Scientist: The target is a bacterial DUF501 domain-containing protein: MSLPPVTESDREVVARQLGRPPRAVRAVAARCPSGHPSVVQTSPRLEDGTPFPTLYYLTCPRLTSLVSRLEASGLMREMTDRLATDEDLAAAYLAAHRSYLAQRDAIEPLGTEVSAGGMPGRVKCLHVHVAHALAVGPGVNPFGDEALAALAADWPAGDCAR

Our first template is an 82-residue minibinder: GNKNITFDDKEIVSLAKELYKYYQILSLDGIVEVHKKLSKLDPDYIIVYKNVELAADKQEVFSFSYIAFDIFYKKFPDVPKQ

Here is the predicted structure of the unmutated complex.
């Protein structure tokens, strides 16, 4: 799915969210209810030609911090352990990996099967999975969906202005 | 494959395993240090280290770690992937 190119106004908001000029931002892929960017879509290569395999990147500081707390809670270890014993989950996660690669390579092929977040065999950096689920919607990344459900208990508004 | 392994190749393999270990425990300082060491042994890692050193957060650090792993497995395809 093609997203509208990032506007200069959105780029300025993202720069404030990150505390630095954003690198390789193509589009805003998700927003909070107040309209501020929460996920950006990145270019597969930086301006210096360096590959950047992460396609969807969290920019909301509160969301990023809440996801980091989920990581500290031991959830990623639990998720990875379930991959070893739940065949349907493993198949869904492999499909998420392939979908992620297909979207990135449609922008520019990198010549690698590396995606992000430890896909397809491990769960690393929940930020990647939350960003993926917010960008493409539910039913694609099972761990992004699970992480978002866990966050809703602690941040029901889901809004950086509140 | 059948690559002839040099002393530097053995150290690169050891560093890639160390990078994977730091990635598993989310040690950002360890990740940066391994990228620095890799860049001193093989020029293909220099631009990766440059970008890791400038990274603003763990999302960027991890993204560049994926690139280092990709470089590694292309050069050492017989090493089992983690």
């Amino acid at each position: 799915m093609s997203l509208p190119p990032v506007t200069e106004s959105d780029r300025e908001v993202v720069a404030r969210q990150l505390g630095r000029p954003p690198r390789a931002v193509r589009a805003v892929a998700a927003r909070c209810p107040s309209g501020h960017p929460s996920v950006v879509q990145t270019s597969p290569r930086l301006e210096d030609g360096t590959p950047f395999p992460t396609l969807y990147y969290l920019t909301c500081p509160r969301l990023t911090s809440l996801v980091s707390r989920l990581e500290a809670s031991g959830l990623m270890r639990e998720m990875t352990d379930r991959l070893a014993t739940d065949e349907d989950l493993a198949a869904a996660y492999l499909a998420a990996h392939r979908s992620y690669l297909a979207q990135r390579d449609a922008i520019e092929p990198l010549g690698t099967e590396v995606s992000a977040g430890g896909m397809p065999g491990r769960v690393k950096c929940l930020h990647v999975h939350v960003a993926h689920a917010l960008a493409v919607g539910p039913g694609v990344n099972p761990f992004g969906d699970e992480a978002l459900a866990a966050l809703a208990a602690d941040w029901p508004a889901g809004d950086c202005a509140r | 494959g059948n690559k002839n392994i040099t002393f530097d190749d053995k150290e690169i393999v050891s560093l890639a395993k160390e990078l994977y270990k730091y990635y598993q425990i989310l040690s950002l300082d360890g990740i940066v240090e391994v990228h620095k060491k890799l860049s001193k042994l093989d020029p293909d890692y220099i631009i990766v280290y440059k970008n890791v050193e400038l990274a603003a957060d763990k999302q960027e650090v991890f993204s560049f770690s994926y690139i280092a792993f990709d470089i590694f497995y292309k050069k050492f395809p017989d090493v089992p992937k983690q």

Where do they meet?

Colleague: Mostly along binder helix 4, which lies across target loop residues P51 to T54 and strand residues Y57 and L58. The target's R20, R23, R122 and K124 bring positive charge to the site, while its D48 and E71 are acidic. Every structure and outcome here is computed rather than measured.

Scientist: Is predicted binding worse or better with Y20W in the binder?

Colleague: Neither. Y20, on helix 1, rests against target R122 and hydrogen-bonds to it, whereas tryptophan only grazes it. The tyrosine's contacts therefore seem dispensable. The template stays.

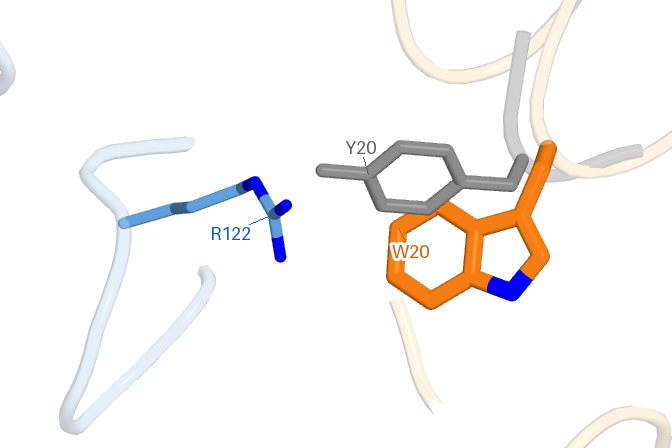
Y20W beside target R122, with the old side chain gray, the new one orange and target residues blue. The close-ups each come from a single predicted structure, whose polar contacts are dashed; a bond that most other predictions lack is treated as absent in the text.

Scientist: How does predicted affinity change with Y66L?

Colleague: It holds steady. Y66, on helix 4, lies against target V114 and A116 and hydrogen-bonds to the backbone of G118. Leucine keeps only the V114 contact, so the ring and hydroxyl apparently add little overall. This mutant is set aside.

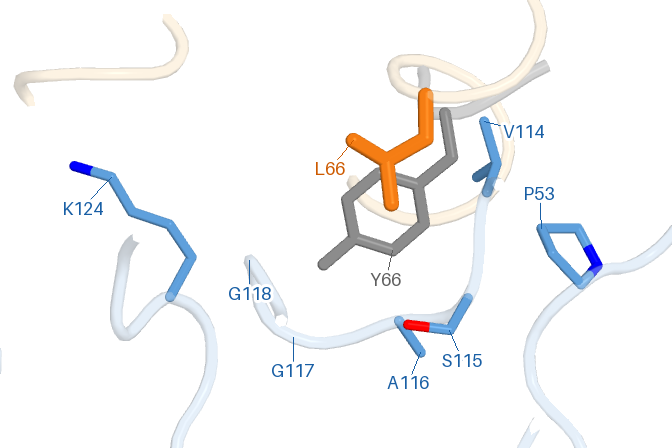
Y66L with target P53, V114 to G118, and K124.

Scientist: Does K58Q affect how the binder binds?

Colleague: It doesn't appear to in the model. K58, on helix 4, forms a salt bridge with target E71 and leans on H127. Glutamine stays against H127 and hydrogen-bonds to both residues, which may make up for the lost charge pair. The template keeps lysine.

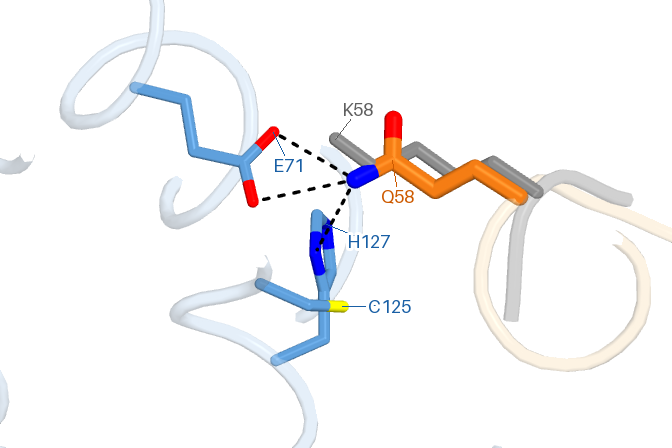
K58Q with target E71, C125 and H127.

Scientist: Tighter or looser binding after S63W?

Colleague: Looser, by prediction. S63, on helix 4, sits against target F52 and P53 and hydrogen-bonds to both the backbone and side chain of T54. The mutant can't be placed reliably, so its contacts are unknown. Probably the bulky indole doesn't fit where a small hydroxyl does. Serine stays.

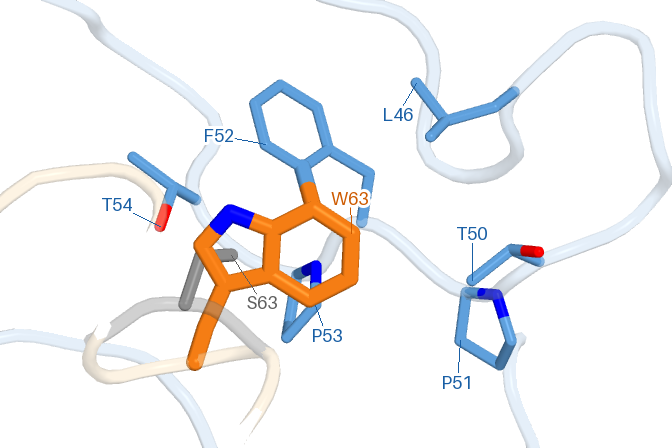
S63W with target L46 and T50 to T54.

Scientist: Any binding benefit from Y20E?

Colleague: Yes, a predicted benefit. Where tyrosine hydrogen-bonds to target R122, glutamate forms salt bridges with both R122 and K124, although binder Y66 loses its bond to target G118. Since tryptophan changes little, matching this basic patch likely matters more than offering it a ring. Y20E enters the template.

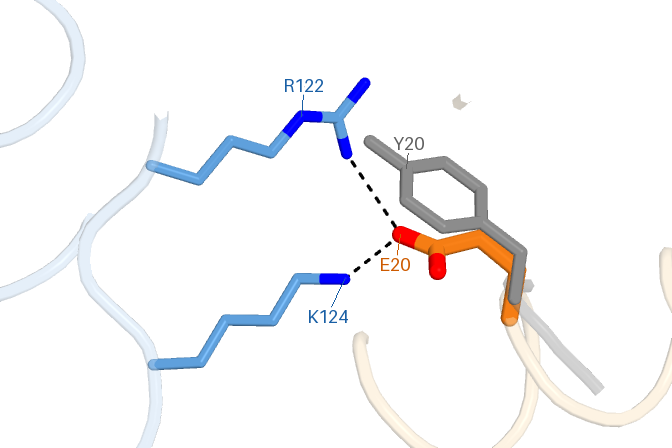
Y20E with target R122 and K124.

Scientist: On that template, is binding worse or better with S63L?

Colleague: Far worse, the prediction says. Serine touches target F52 and bonds to T54, while the leucine mutant has no dependable pose. Like tryptophan, leucine is larger and lacks the hydroxyl, so crowding, lost hydrogen bonds or both could be responsible. S63 remains.

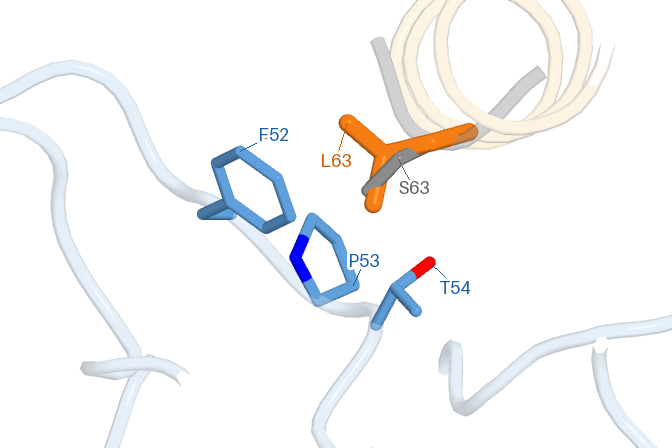
S63L with target F52, P53 and T54.

Scientist: Describe the change in predicted affinity with Y66E.

Colleague: It rises. In this template, tyrosine touches target P53, V114 and A116 and bonds to the backbone of G117. Glutamate retains only V114, so these contacts don't explain the gain. Leucine, which also keeps only V114, makes no difference on the earlier template, suggesting that negative charge near target K124 may help. Y66E is carried forward.

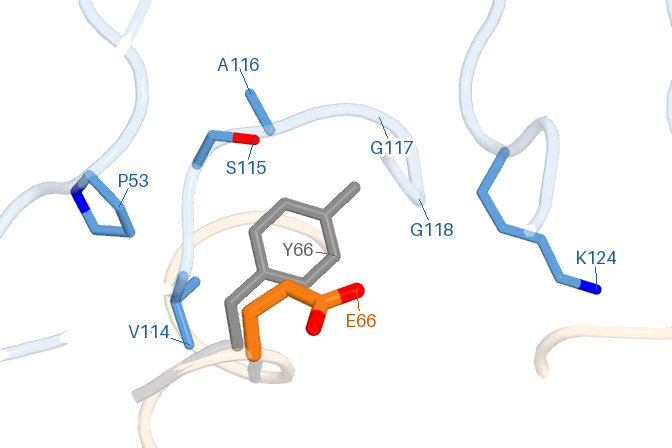
Y66E with target P53, V114 to G118, and K124.

Scientist: Tighter or looser after F64L?

Colleague: Tighter, as modelled. F64, on helix 4, spreads over target L46, T50 and F52, whereas leucine meets only F52. A smaller hydrophobic side chain might let the helix settle more comfortably, but the contacts alone don't show why it wins. The template takes F64L.

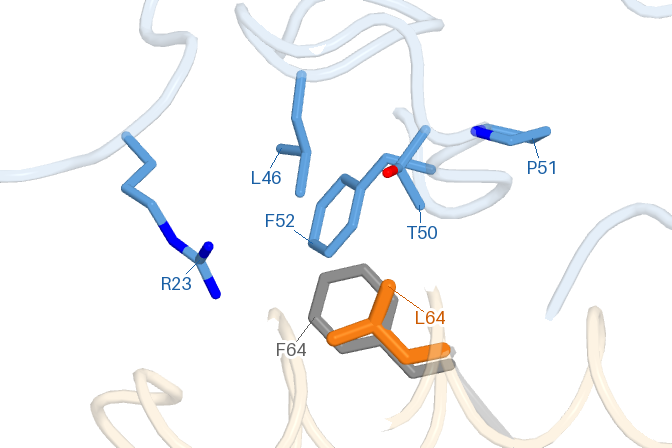
F64L with target R23, L46 and T50 to F52.

Scientist: Any binding benefit from V48L?

Colleague: No predicted benefit, and no harm. V48, on helix 3, has no lasting contact with the target, and leucine just brushes target T50. Elsewhere, binder K74 gains a hydrogen bond to the backbone of target G111, while binder E20 loses its bridge to target K124. These shifts may cancel. Valine stays.

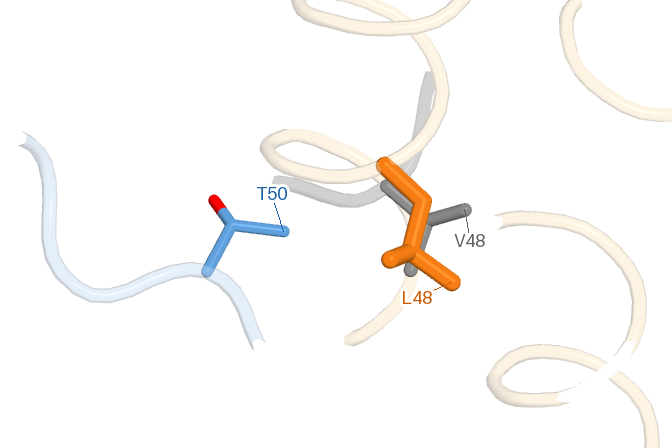
V48L with target T50.

Scientist: Is binding expected to be worse or better with N51M?

Colleague: Far worse. N51, on helix 3, hydrogen-bonds to target R23, D48 and T50 and touches L46. Methionine lies against T50 and P51 with none of those bonds. Other contacts rearrange too: binder L54 moves its backbone bond from target R20 to R23, and binder E20 loses target K124. Hydrophobic contact seems a poor substitute for the polar network, and the template is unchanged.

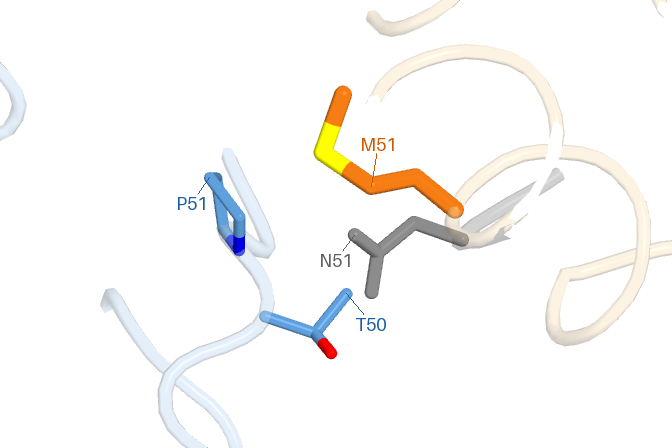
N51M with target T50 and P51, the old binder laid onto the new pose.

Scientist: What happens to predicted affinity with D70E?

Colleague: It stays about level. From helix 4, either acid hydrogen-bonds to target T112 and rests on V114, so the extra methylene seems tolerated without adding anything. The template keeps aspartate.

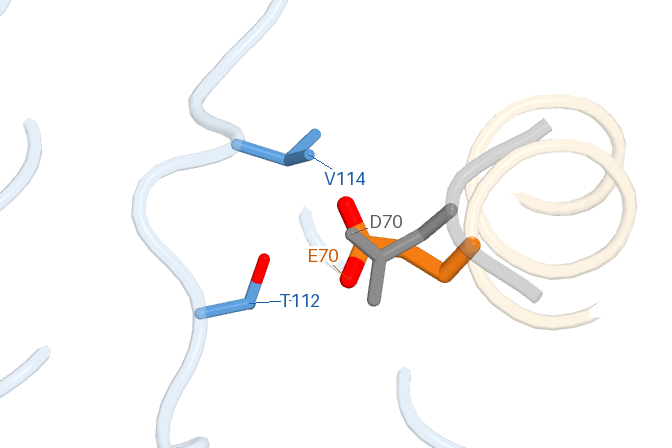
D70E with target T112 and V114.

Scientist: Tell me whether N51E affects binding.

Colleague: It seems to: predicted binding weakens. Glutamate trades asparagine's hydrogen bonds for a salt bridge with target R23, and binder D57 gains one with target R20. But the new carboxylate sits close to target D48, where repulsion is likely. An amide can both donate and accept hydrogen bonds, which probably suits this mixed-charge spot better. N51 stays.

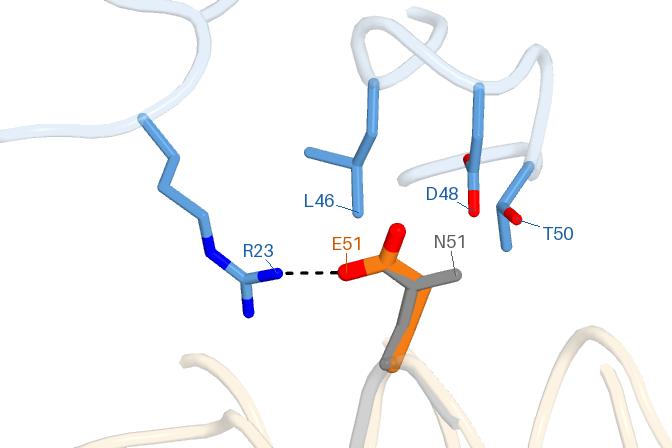
N51E with target R23, L46, D48 and T50.

Scientist: Tighter or looser with Y23M?

Colleague: Predicted to be tighter. Y23, on helix 1, presses against target K124, which methionine hardly reaches. Meanwhile, binder D57 gains a salt bridge with target R20 but stops packing against Y57, binder K58 replaces F62 against target C125, and binder L54 loses its backbone bond to target R20. The benefit may therefore be indirect. Y23M joins the template.

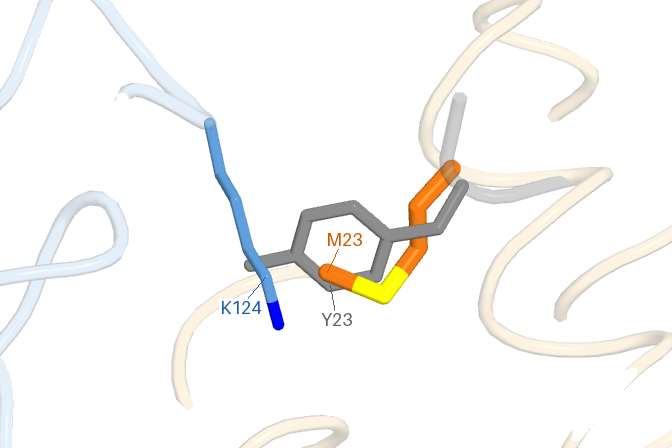
Y23M with target K124.

Scientist: Any binding benefit from K58T?

Colleague: None. It's a predicted liability. Lysine pairs with target E71 and lies along C125 and H127. Threonine holds no consistent contact, presumably because it is too short to reach. Lysine is retained.

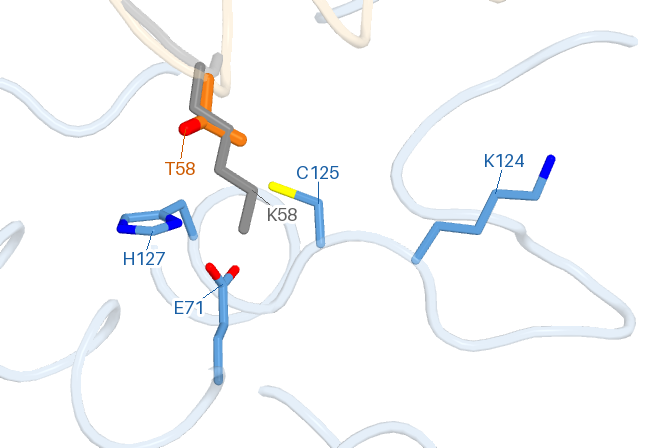
K58T with target E71, K124, C125 and H127.

Scientist: Is modelled binding worse or better with K58Y?

Colleague: Worse. Tyrosine gives up lysine's contacts with target E71, C125 and H127, although binder F62 regains C125. Given that glutamine is tolerated on the first template, this position seems to need a flexible chain with a polar tip, which a rigid ring can't imitate. The template stands.

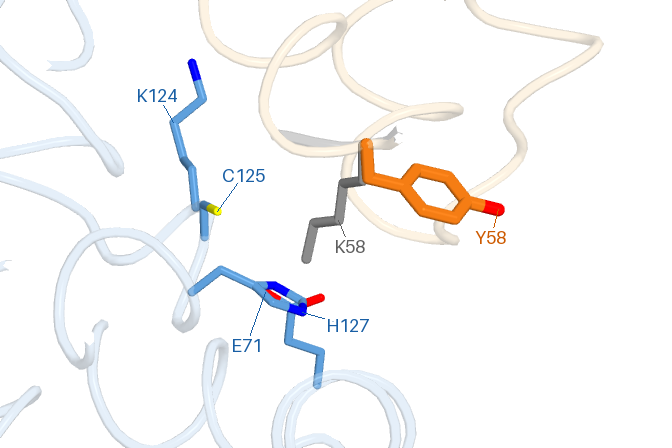
K58Y with target E71, K124, C125 and H127.

Scientist: Which design ranks best overall?

Colleague: The one carrying Y20E, Y23M, F64L and Y66E: GNKNITFDDKEIVSLAKELEKYMQILSLDGIVEVHKKLSKLDPDYIIVYKNVELAADKQEVFSLSEIAFDIFYKKFPDVPKQ

It ranks far above the start, and its interface is confidently predicted. In this model, binder E66 also forms a salt bridge with target K124, consistent with a role for its charge.

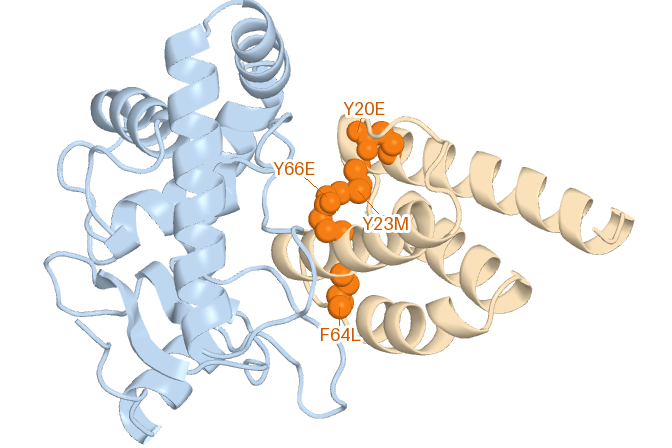
The whole final complex, with the target pale blue, the binder pale orange and side chains that differ from the start as orange spheres.

Scientist: So what does this target want from a binder?

Colleague: The predictions favor three polar anchors: asparagine at 51 for target R23, D48 and T50, a small serine at 63 for target T54, and a long, flexible polar residue such as lysine at 58 for target E71 and H127. Binder D57, Q59, E60 and I67 also line the interface, though no mutant tests them.

They also favor glutamates at 20 and 66, facing the target's basic R122 and K124 patch, and leucine at 64 and methionine at 23 over the starting aromatics. Either acid serves at 70. They disfavor bulk at 63, methionine or a negative charge at 51, and short or rigid side chains at 58.